A phenylalanine sits on a strand of the target, a DUF2258 domain-containing protein from unclassified Candidatus Bathyarchaeota, in a site that mixes hydrophobic side chains with arginines, lysines and glutamates. Facing it is a 71-residue minibinder built from strands.

Target sequence: MEVLFGGGYTPTEKVELRTGVIPAALYANKLRKVALAIFRDKVPRDIVLRDVAKLNQMLYRRLVEELKLSKGDFIRITVKAAYDEDKGEIVFDEPNIERLVFESDVKKMYESRVKELEEKLRKLEEERDSYRRELETLKERVREARRKIEEILNFQLSS

Starting binder: DKYEFLEVKSFIEGGNEIETYLFLLGDNYYIYIEIRFPSGKVEEYLIQIDKKTGKIKAIYRIINNIIRRIQ

Structure prediction before any mutation:
Amino acid sequence: MEVLFGGGYTPTEKVELRTGVIPAALYANKLRKVALAIFRDKVPRDIVLRDVAKLNQMLYRRLVEELKLSKGDFIRITVKAAYDEDKGEIVFDEPNIERLVFESDVKKMYESRVKELEEKLRKLEEERDSYRRELETLKERVREARRKIEEILNFQLSS
Amino acid sequence: DKYEFLEVKSFIEGGNEIETYLFLLGDNYYIYIEIRFPSGKVEEYLIQIDKKTGKIKAIYRIINNIIRRIQ
């Protein structure tokens, strides 16, 4: 025979909180709204606000200190959460944070890289040309030395 | 400098789950649109609207975390 505690002892199953794509500046506002909607009628509002604030504080360190994002950068945050009724708190899994980029910004970055490589190529070509000139000078010195030796040998050995 | 989250709407149309939200960033309003098809496929769009004129400045599609202008 199974004994049940009164009042619904079972913890809340995990739900997924998602921001969708938003500016980084708005992550905390969006997560608060999503959490209030998902946990409505399941978790007291003041607990939702308290525990989302803790999540948002940890996320601030991730976004600012680790990822070094600007307020206008576009991001997506996903985190699984569950209400632990025994402890009276919401427990969050490790959040997933994704940074989005505009295609035009990627294209500008590639254009900048091409210009950088073109400058390096130009510099290497100058260095190659310098070595080529040095080699031609050396070849002329060798030719002159050979000619001079031949003249001396022809003069002295002609008989 | 203005950052404001304004509105969320979720609804079903033609069997697709659609979520939209409106936010302000700088001089533009943005509407984010997520369409979740019955197959599980997801499409994401972003509409940029000039705050002063109310006119659409750009429409983007989001693919693999790249925001691509399509209009």
């Amino acid at each position: 025979m199974e004994v049940l505690f009164g009042g619904g002892y079972t913890p809340t199953e995990k739900v997924e909180l998602r921001t969708g794509v938003i500016p980084a500046a708005l992550y905390a506002n969006k997560l608060r709204k999503v959490a209030l909607a998902i946990f409505r009628d399941k978790v007291p509002r003041d607990i939702v606000l308290r525990d989302v604030a803790k999540l948002n504080q940890m996320l601030y360190r991730r976004l600012v200190e680790e990822l070094k994002l600007s307020k206008g950068d576009f991001i997506r945050i996903t985190v699984k959460a569950a209400y632990d009724e025994d402890k009276g708190e919401i427990v969050f899994d490790e959040p997933n944070i994704e940074r989005l980029v505009f295609e035009s910004d990627v294209k500008k970055m590639y254009e900048s890289r091409v210009k950088e490589l073109e400058e390096k190529l130009r510099k290497l070509e100058e260095e190659r040309d310098s070595y080529r000139r040095e080699l031609e000078t050396l070849k002329e010195r060798v030719r002159e030395a050979r000619r001079k030796i031949e003249e001396i040998l022809n003069f002295q050995l002609s008989s | 400098d203005k950052y404001e989250f304004l509105e969320v709407k979720s609804f079903i149309e033609g069997g697709n789950e659609i979520e939209t939200y409106l936010f302000l960033l700088g001089d533009n309003y943005y509407i984010y649109i997520e369409i979740r098809f019955p197959s599980g496929k997801v499409e994401e769009y972003l509409i940029q609207i000039d705050k002063k004129t109310g006119k659409i400045k750009a429409i983007y599609r989001i693919i693999n975390n790249i925001i691509r202008r399509i209009q």

Every structure and binding verdict here comes from computation, with no experiment behind it. Each mutant is made from the incumbent, the best design so far, and compared with it. All replacements are in the binder, and target residues are marked as such.

## Mutant 1: Glu19Arg

Problem: What does reversing a charge on the second strand with Glu19Arg do?

Solution: It is expected to make little difference, so the starting design stays. Glu19 only grazes target Lys30, while the arginine lies near the similarly charged target Arg18. Long, flexible side chains may have room here to ease the repulsion.

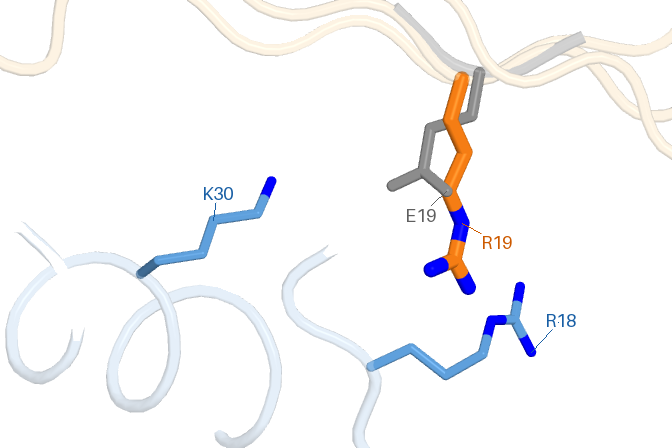
Glu19Arg near target Arg18 and Lys30, with the old side chain gray, the new one orange and target residues blue. Each close-up shows one of several predicted models, with close polar atoms joined by dashes; only those that persist from model to model count as bonds in the text.

## Mutant 2: Arg36Asn

Problem: How does the binder fare when Arg36Asn removes a charge from the third strand?

Solution: Predicted binding holds level, and the replacement is dropped. Arg36 sits close to target Arg18, whereas asparagine makes no lasting contact. Separating two positive charges sounds useful, but this pair apparently costs little.

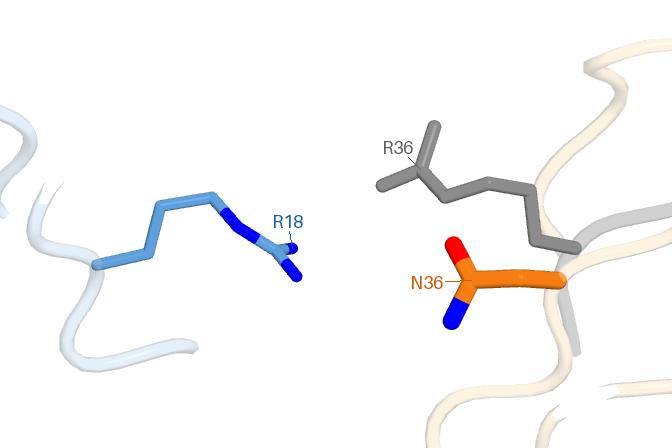
Arg36Asn beside target Arg18.

## Mutant 3: Leu25Phe

Problem: Does an aromatic ring on the second strand, from Leu25Phe, change anything?

Solution: It is expected neither to help nor to hurt, and leucine stays. Both side chains rest against target Pro23, Gly72 and Phe74, so the larger one finds no new partner.

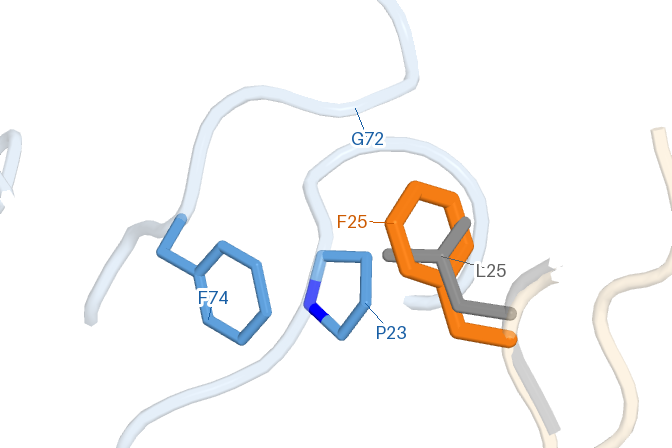
Leu25Phe with target Pro23, Gly72 and Phe74.

## Mutant 4: Ile67Arg

Problem: What happens when Ile67Arg puts a charge on the sixth strand?

Solution: This is expected to hurt badly and is rejected. Ile67 nestles against target Phe74, Leu100, Val101 and Phe102, while its backbone hydrogen-bonds to those of target Val101 and Glu103. The mutant cannot be placed reliably, leaving its contacts unknown. Burying a charge in such an oily patch is probably costly, because it must shed its water.

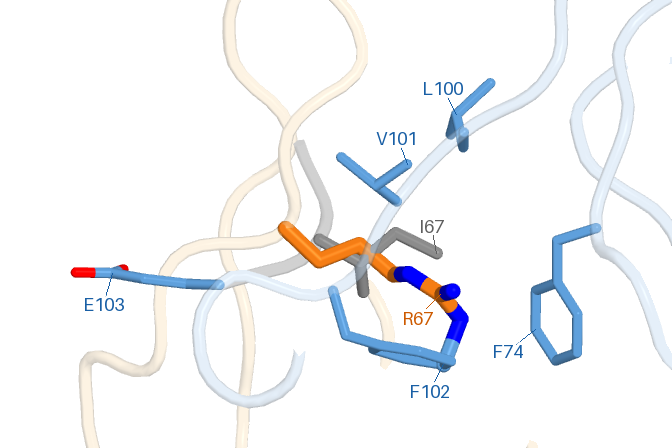
Ile67Arg with target Phe74, Leu100, Val101, Phe102 and Glu103.

## Mutant 5: Val8Ala/Glu44Lys

Problem: What comes of Val8Ala/Glu44Lys, on the first and fourth strands?

Solution: The pair is expected to hurt, so the incumbent remains. Position 8 has no consistent contact either way, but Glu44's salt bridge to target Arg76 becomes a meeting of like charges. That is the likelier cause, though it is not tested alone. Nearby contacts also shift, with binder Glu19 gaining a salt bridge to target Arg18.

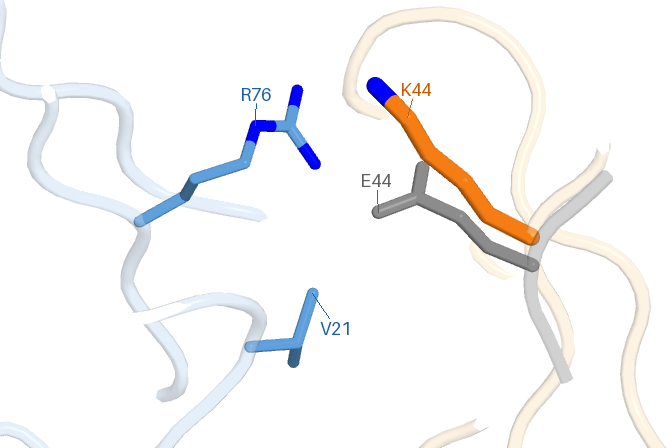
Glu44Lys with target Val21 and Arg76.

## Mutant 6: Leu24Phe/Leu25Phe

Problem: How do the adjacent rings of Leu24Phe/Leu25Phe affect the interface?

Solution: No real change is expected, and neither is kept. Position 24 merely brushes target Leu26 before and after. Phe25 retains target Pro23 and Gly72 but trades target Phe74 for Lys71. Binder Tyr3, Tyr21 and Tyr32 lose some packing, without an evident net cost.

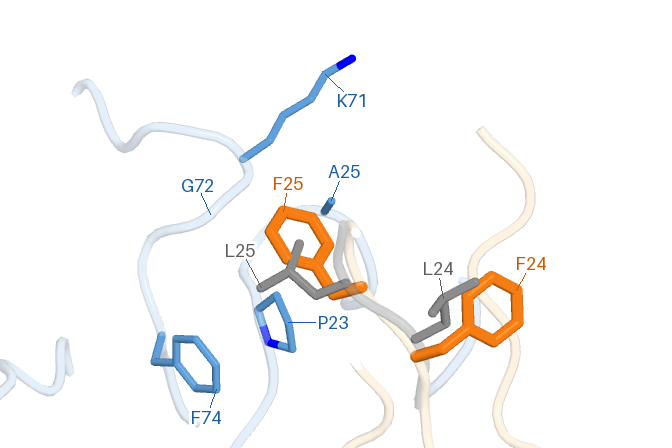
Leu24Phe/Leu25Phe with target Pro23, Ala25, Lys71, Gly72 and Phe74.

## Mutant 7: Leu25Trp/Ile67Lys

Problem: Leu25Trp/Ile67Lys combines a bulky ring with a positive charge. What follows?

Solution: The combination is expected to hurt severely and is discarded. Both original residues touch target Phe74, and the mutant's placement is too uncertain to read new contacts. Lysine in the hydrophobic patch echoes the arginine result, although tryptophan may share the blame.

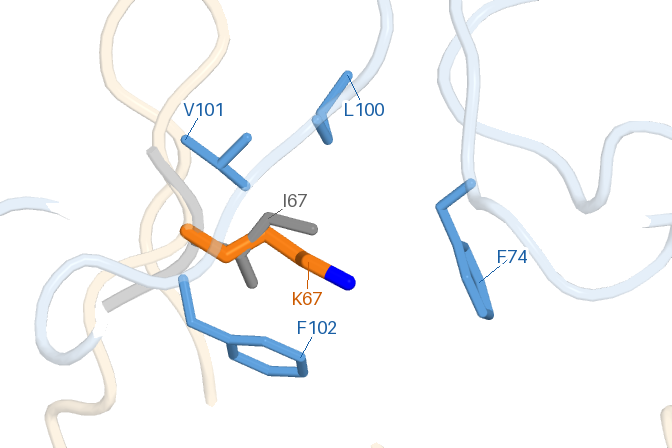
Ile67Lys with target Phe74, Leu100, Val101 and Phe102.

## Mutant 8: Phe23Asn/Ile67Asn

Problem: What about neutral amides on the second and sixth strands, as in Phe23Asn/Ile67Asn?

Solution: These are expected to hurt greatly, and the incumbent stands. Phe23 normally lies against target Pro23, Leu26 and Phe74, adjoining the patch Ile67 covers. No dependable arrangement emerges for the mutant. Small polar groups presumably cover these surfaces poorly, but the two effects cannot be separated.

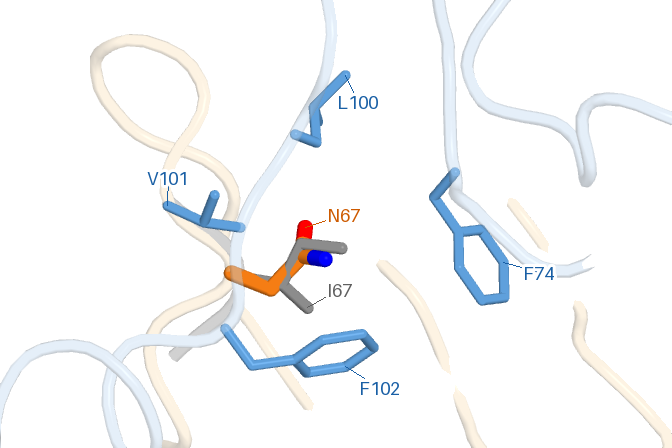
Ile67Asn with target Phe74, Leu100, Val101 and Phe102.

## Mutant 9: Thr20Ile

Problem: Does making the second strand more hydrophobic with Thr20Ile matter?

Solution: The prediction is essentially unchanged, so threonine stays. Both residues are branched near the backbone, which suits a strand, and neither keeps in touch with the target.

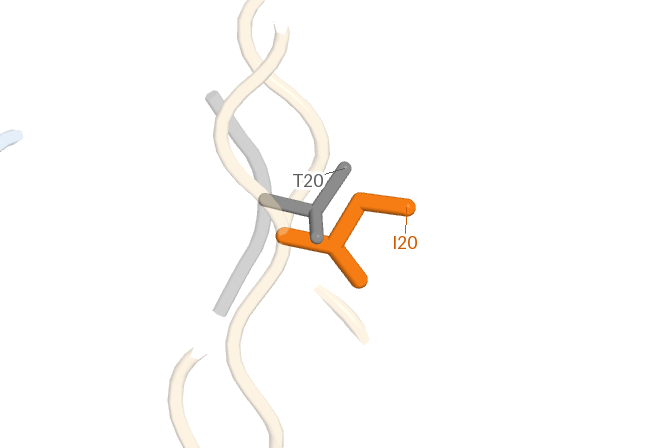
Thr20Ile, with no target residue near enough to draw.

## Mutant 10: Leu46Lys/Arg68Lys

Problem: Where does Leu46Lys/Arg68Lys, on the fourth and sixth strands, leave the binder?

Solution: It is expected to hurt a great deal and goes no further. Lys46 still touches target Phe74, but brings a charge where leucine offers only hydrocarbon. Lys68 stays against target Glu103 without arginine's salt bridge. Farther off, binder Tyr21 loses its hydrogen bonds to the backbone of target Thr19 and Val21, bonding to target Lys30 instead. Any of these could contribute.

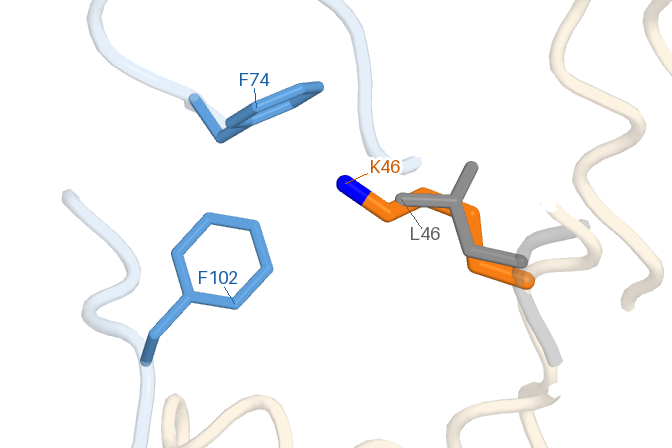
Leu46Lys with target Phe74 and Phe102.

## Mutant 11: Tyr32Glu/Ile67Thr

Problem: How does Tyr32Glu/Ile67Thr, on the third and sixth strands, compare?

Solution: Expect it to hurt substantially; neither replacement is retained. Glu32 keeps tyrosine's contact with target Val21 but loses target Gly20. Thr67 preserves the backbone hydrogen bonds, yet its packing shrinks to target Phe102 alone. Strand pairing may be insufficient without hydrophobic cover, though the new charge at 32 could also matter.

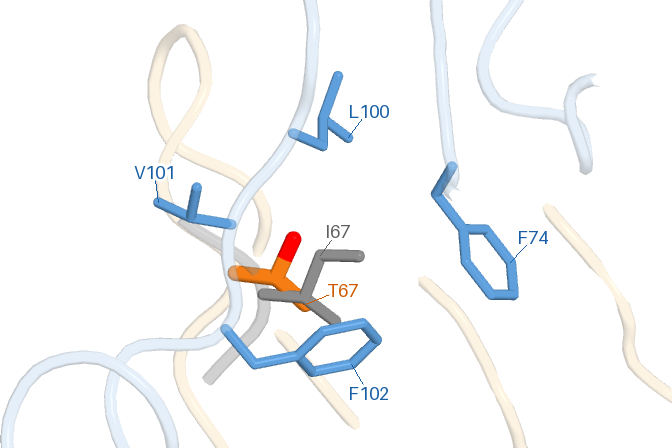
Ile67Thr with target Phe74, Leu100, Val101 and Phe102.

## Mutant 12: Glu19Tyr/Leu24Asp

Problem: What if Glu19Tyr/Leu24Asp moves a negative charge along the second strand?

Solution: The expected effect is negligible, and the starting design remains the incumbent. Position 19 swaps a glancing contact with target Lys30 for one with target Arg18. Asp24 gives up leucine's faint touch on target Leu26, which binder Phe23 also loses. These contacts seem dispensable here.

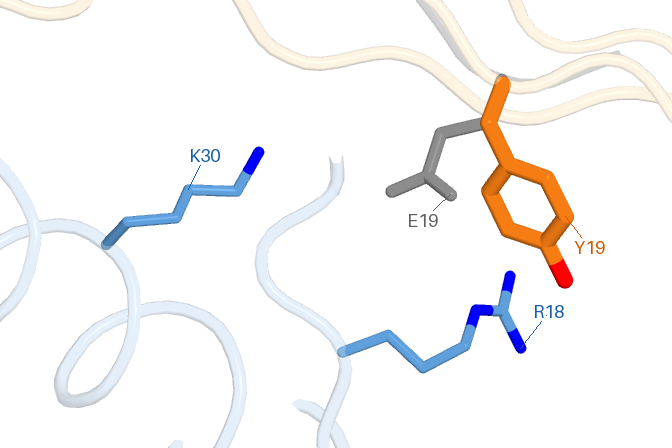
Glu19Tyr with target Arg18 and Lys30.

## Mutant 13: Glu4Met/Tyr32Val

Problem: Glu4Met/Tyr32Val removes a first-strand charge and a third-strand ring. What is the result?

Solution: The pair is expected to help, and this mutant becomes the incumbent. Position 4 skims target Leu26 either way. Tyr32 leans on target Gly20 and Val21, whereas valine scarcely reaches the latter, and binder Tyr21 loses its packing against target Lys30. The contacts do not explain the gain. Valine's preference for strands might contribute, but neither replacement is tested alone.

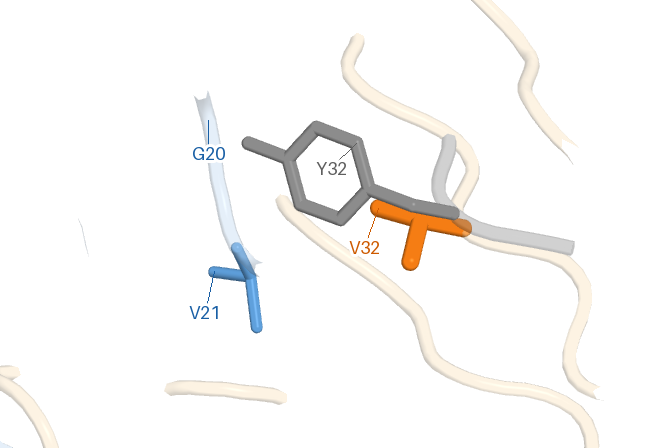
Tyr32Val with target Gly20 and Val21.

## Mutant 14: Phe5Asn/Glu19Asp

Problem: What do the shorter side chains of Phe5Asn/Glu19Asp do on the first two strands?

Solution: They are expected to leave binding about where it is, and are not carried forward. In the incumbent, Phe5 lies against target Leu26, Lys30 and Lys33, and Glu19 grazes that same Lys30. Neither new residue holds a contact, suggesting that the ring contributes less than its footprint implies.

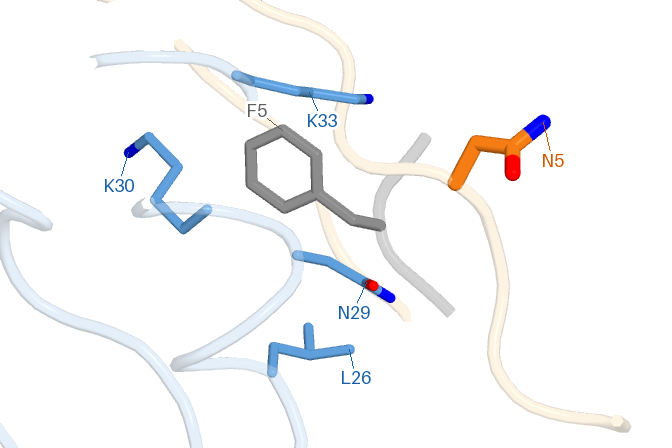
Phe5Asn with target Leu26, Asn29, Lys30 and Lys33.

## Mutant 15: Phe5Leu

Problem: How does Phe5Leu, an aliphatic option at the same position, fare?

Solution: Leucine is expected to help, and it joins Met4 and Val32 in the new incumbent. It keeps target Lys30 and Lys33 and exchanges target Leu26 for Asn29, while binder Tyr21 regains target Lys30. A compact, branched side chain may fit the lysines' hydrocarbon stems on this helix better than a flat ring, while supplying packing that asparagine lacks.

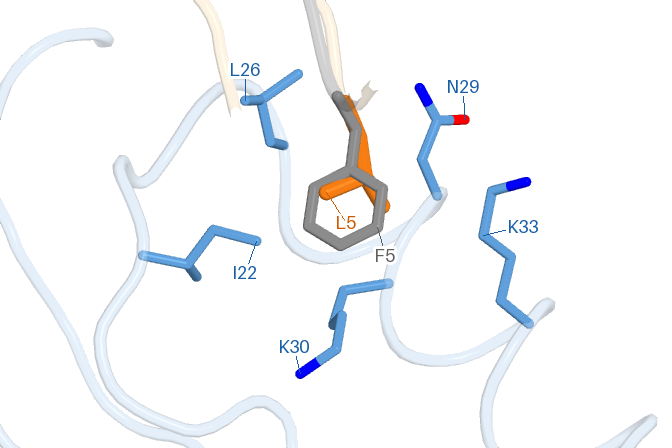
Phe5Leu with target Ile22, Leu26, Asn29, Lys30 and Lys33.

## Mutant 16: Leu5Met/Asn64Arg

Problem: What happens when Leu5Met/Asn64Arg changes that position together with a loop?

Solution: This mutant is expected to hurt and is set aside. Met5 keeps leucine's partners and adds target Leu26. Asn64 has no regular partner, whereas Arg64 makes a backbone hydrogen bond to target Arg76. Binder Ile62, however, loses target Leu100. That loss, methionine's flexibility or the added positive charge might outweigh the new contacts.

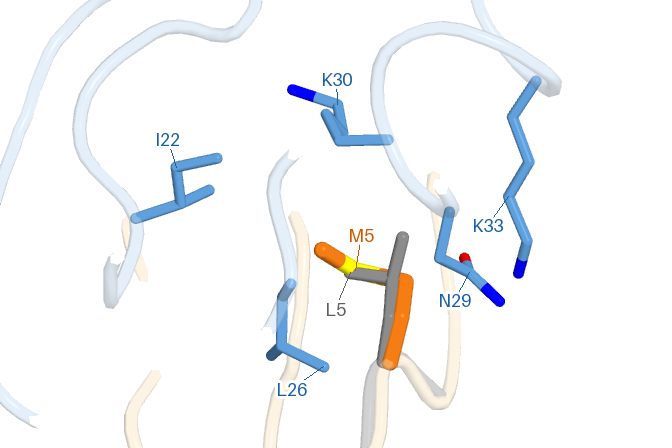
Leu5Met with target Ile22, Leu26, Asn29, Lys30 and Lys33.

## Mutant 17: Met4Glu/Ile67Phe

Problem: Met4Glu/Ile67Phe restores a glutamate and puts a ring on the sixth strand. How does it compare?

Solution: The prediction is roughly a tie, so the incumbent holds. Position 4 still only brushes target Leu26. Phe67 keeps the backbone hydrogen bonds and covers target Val21, Phe74, Leu100 and Phe102. Set beside the polar and charged variants, this suggests that position 67 needs hydrophobic bulk more than one exact shape.

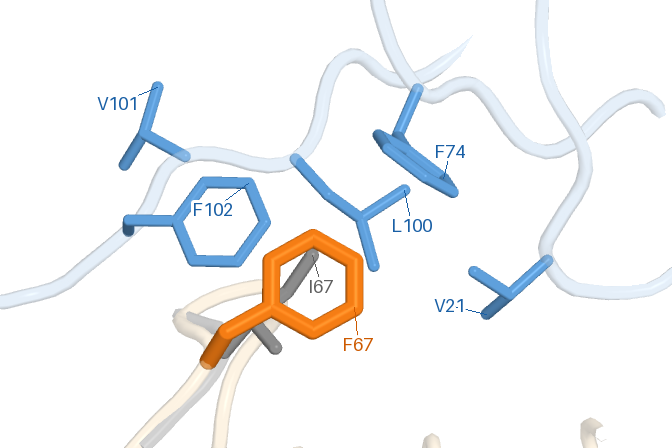
Ile67Phe with target Val21, Phe74, Leu100, Val101 and Phe102.

## Mutant 18: Met4Glu/Leu25Met

Problem: What does the same reversion do alongside a flexible second-strand residue, in Met4Glu/Leu25Met?

Solution: Together they are expected to help, and both are kept. Position 4 remains at the fringe of target Leu26, and Met25 touches target Pro23 and Phe74 just as the incumbent's leucine does. The visible change is at binder Tyr3, which gains packing against target Pro23 and Gly72 and a hydrogen bond to that glycine's backbone. The pair may let Tyr3 settle closer, though neither replacement can take sole credit.

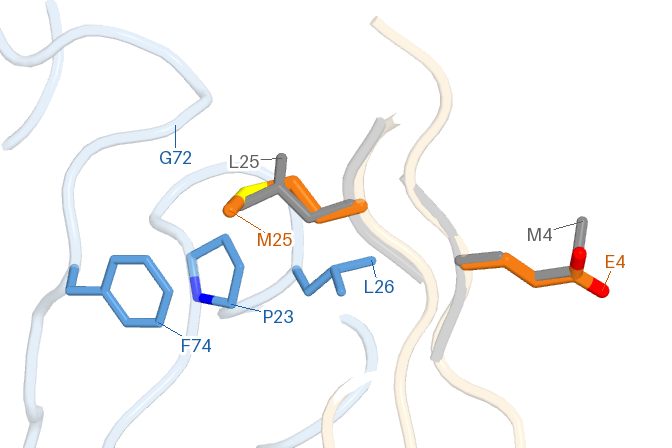
Met4Glu/Leu25Met with target Pro23, Leu26, Gly72 and Phe74.

## What the target asks of a binder

Mutant 18 is the best design overall. It differs from the start by Phe5Leu/Leu25Met/Tyr32Val and is predicted to bind far better, with a confidently modelled interface.

Final binder: DKYELLEVKSFIEGGNEIETYLFLMGDNYYIVIEIRFPSGKVEEYLIQIDKKTGKIKAIYRIINNIIRRIQ

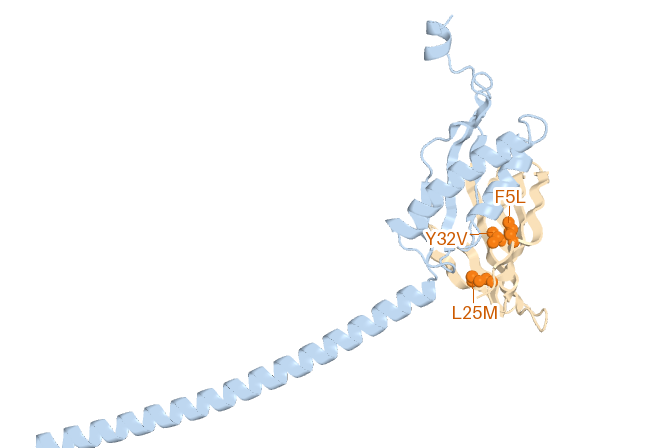
The final complex, with the target pale blue, the binder pale orange and the side chains of Phe5Leu/Leu25Met/Tyr32Val as orange spheres.

The predictions favor hydrophobic cover around target Phe74, supplied by binder Phe23, Met25, Leu46 and Ile67. The evidence is strongest at position 67, where the backbone pairs with target Val101 and Glu103 and either isoleucine or phenylalanine appears to serve. Against the target helix they favor leucine at position 5, the only gain traced to a single replacement. Met25 and Val32 belong to the best design, but each arrives with a companion.

Polar contacts surround that core in the model. Binder Tyr3 and Tyr21 hydrogen-bond to target loop backbones, and binder Asn65 to target Arg76 and Glu98. Binder Glu19, Glu34, Glu44 and Arg68 form salt bridges with target Lys30, Arg18, Arg76 and Glu103, respectively. Binder positions 19, 20, 24 and 36 tolerate the replacements tried.

Above all, the predictions argue against charged or small polar side chains at binder position 67. On the less certain evidence of paired replacements, they also favor keeping positions 23 and 46 hydrophobic, retaining arginine at 68, and avoiding positive charge near target Arg76.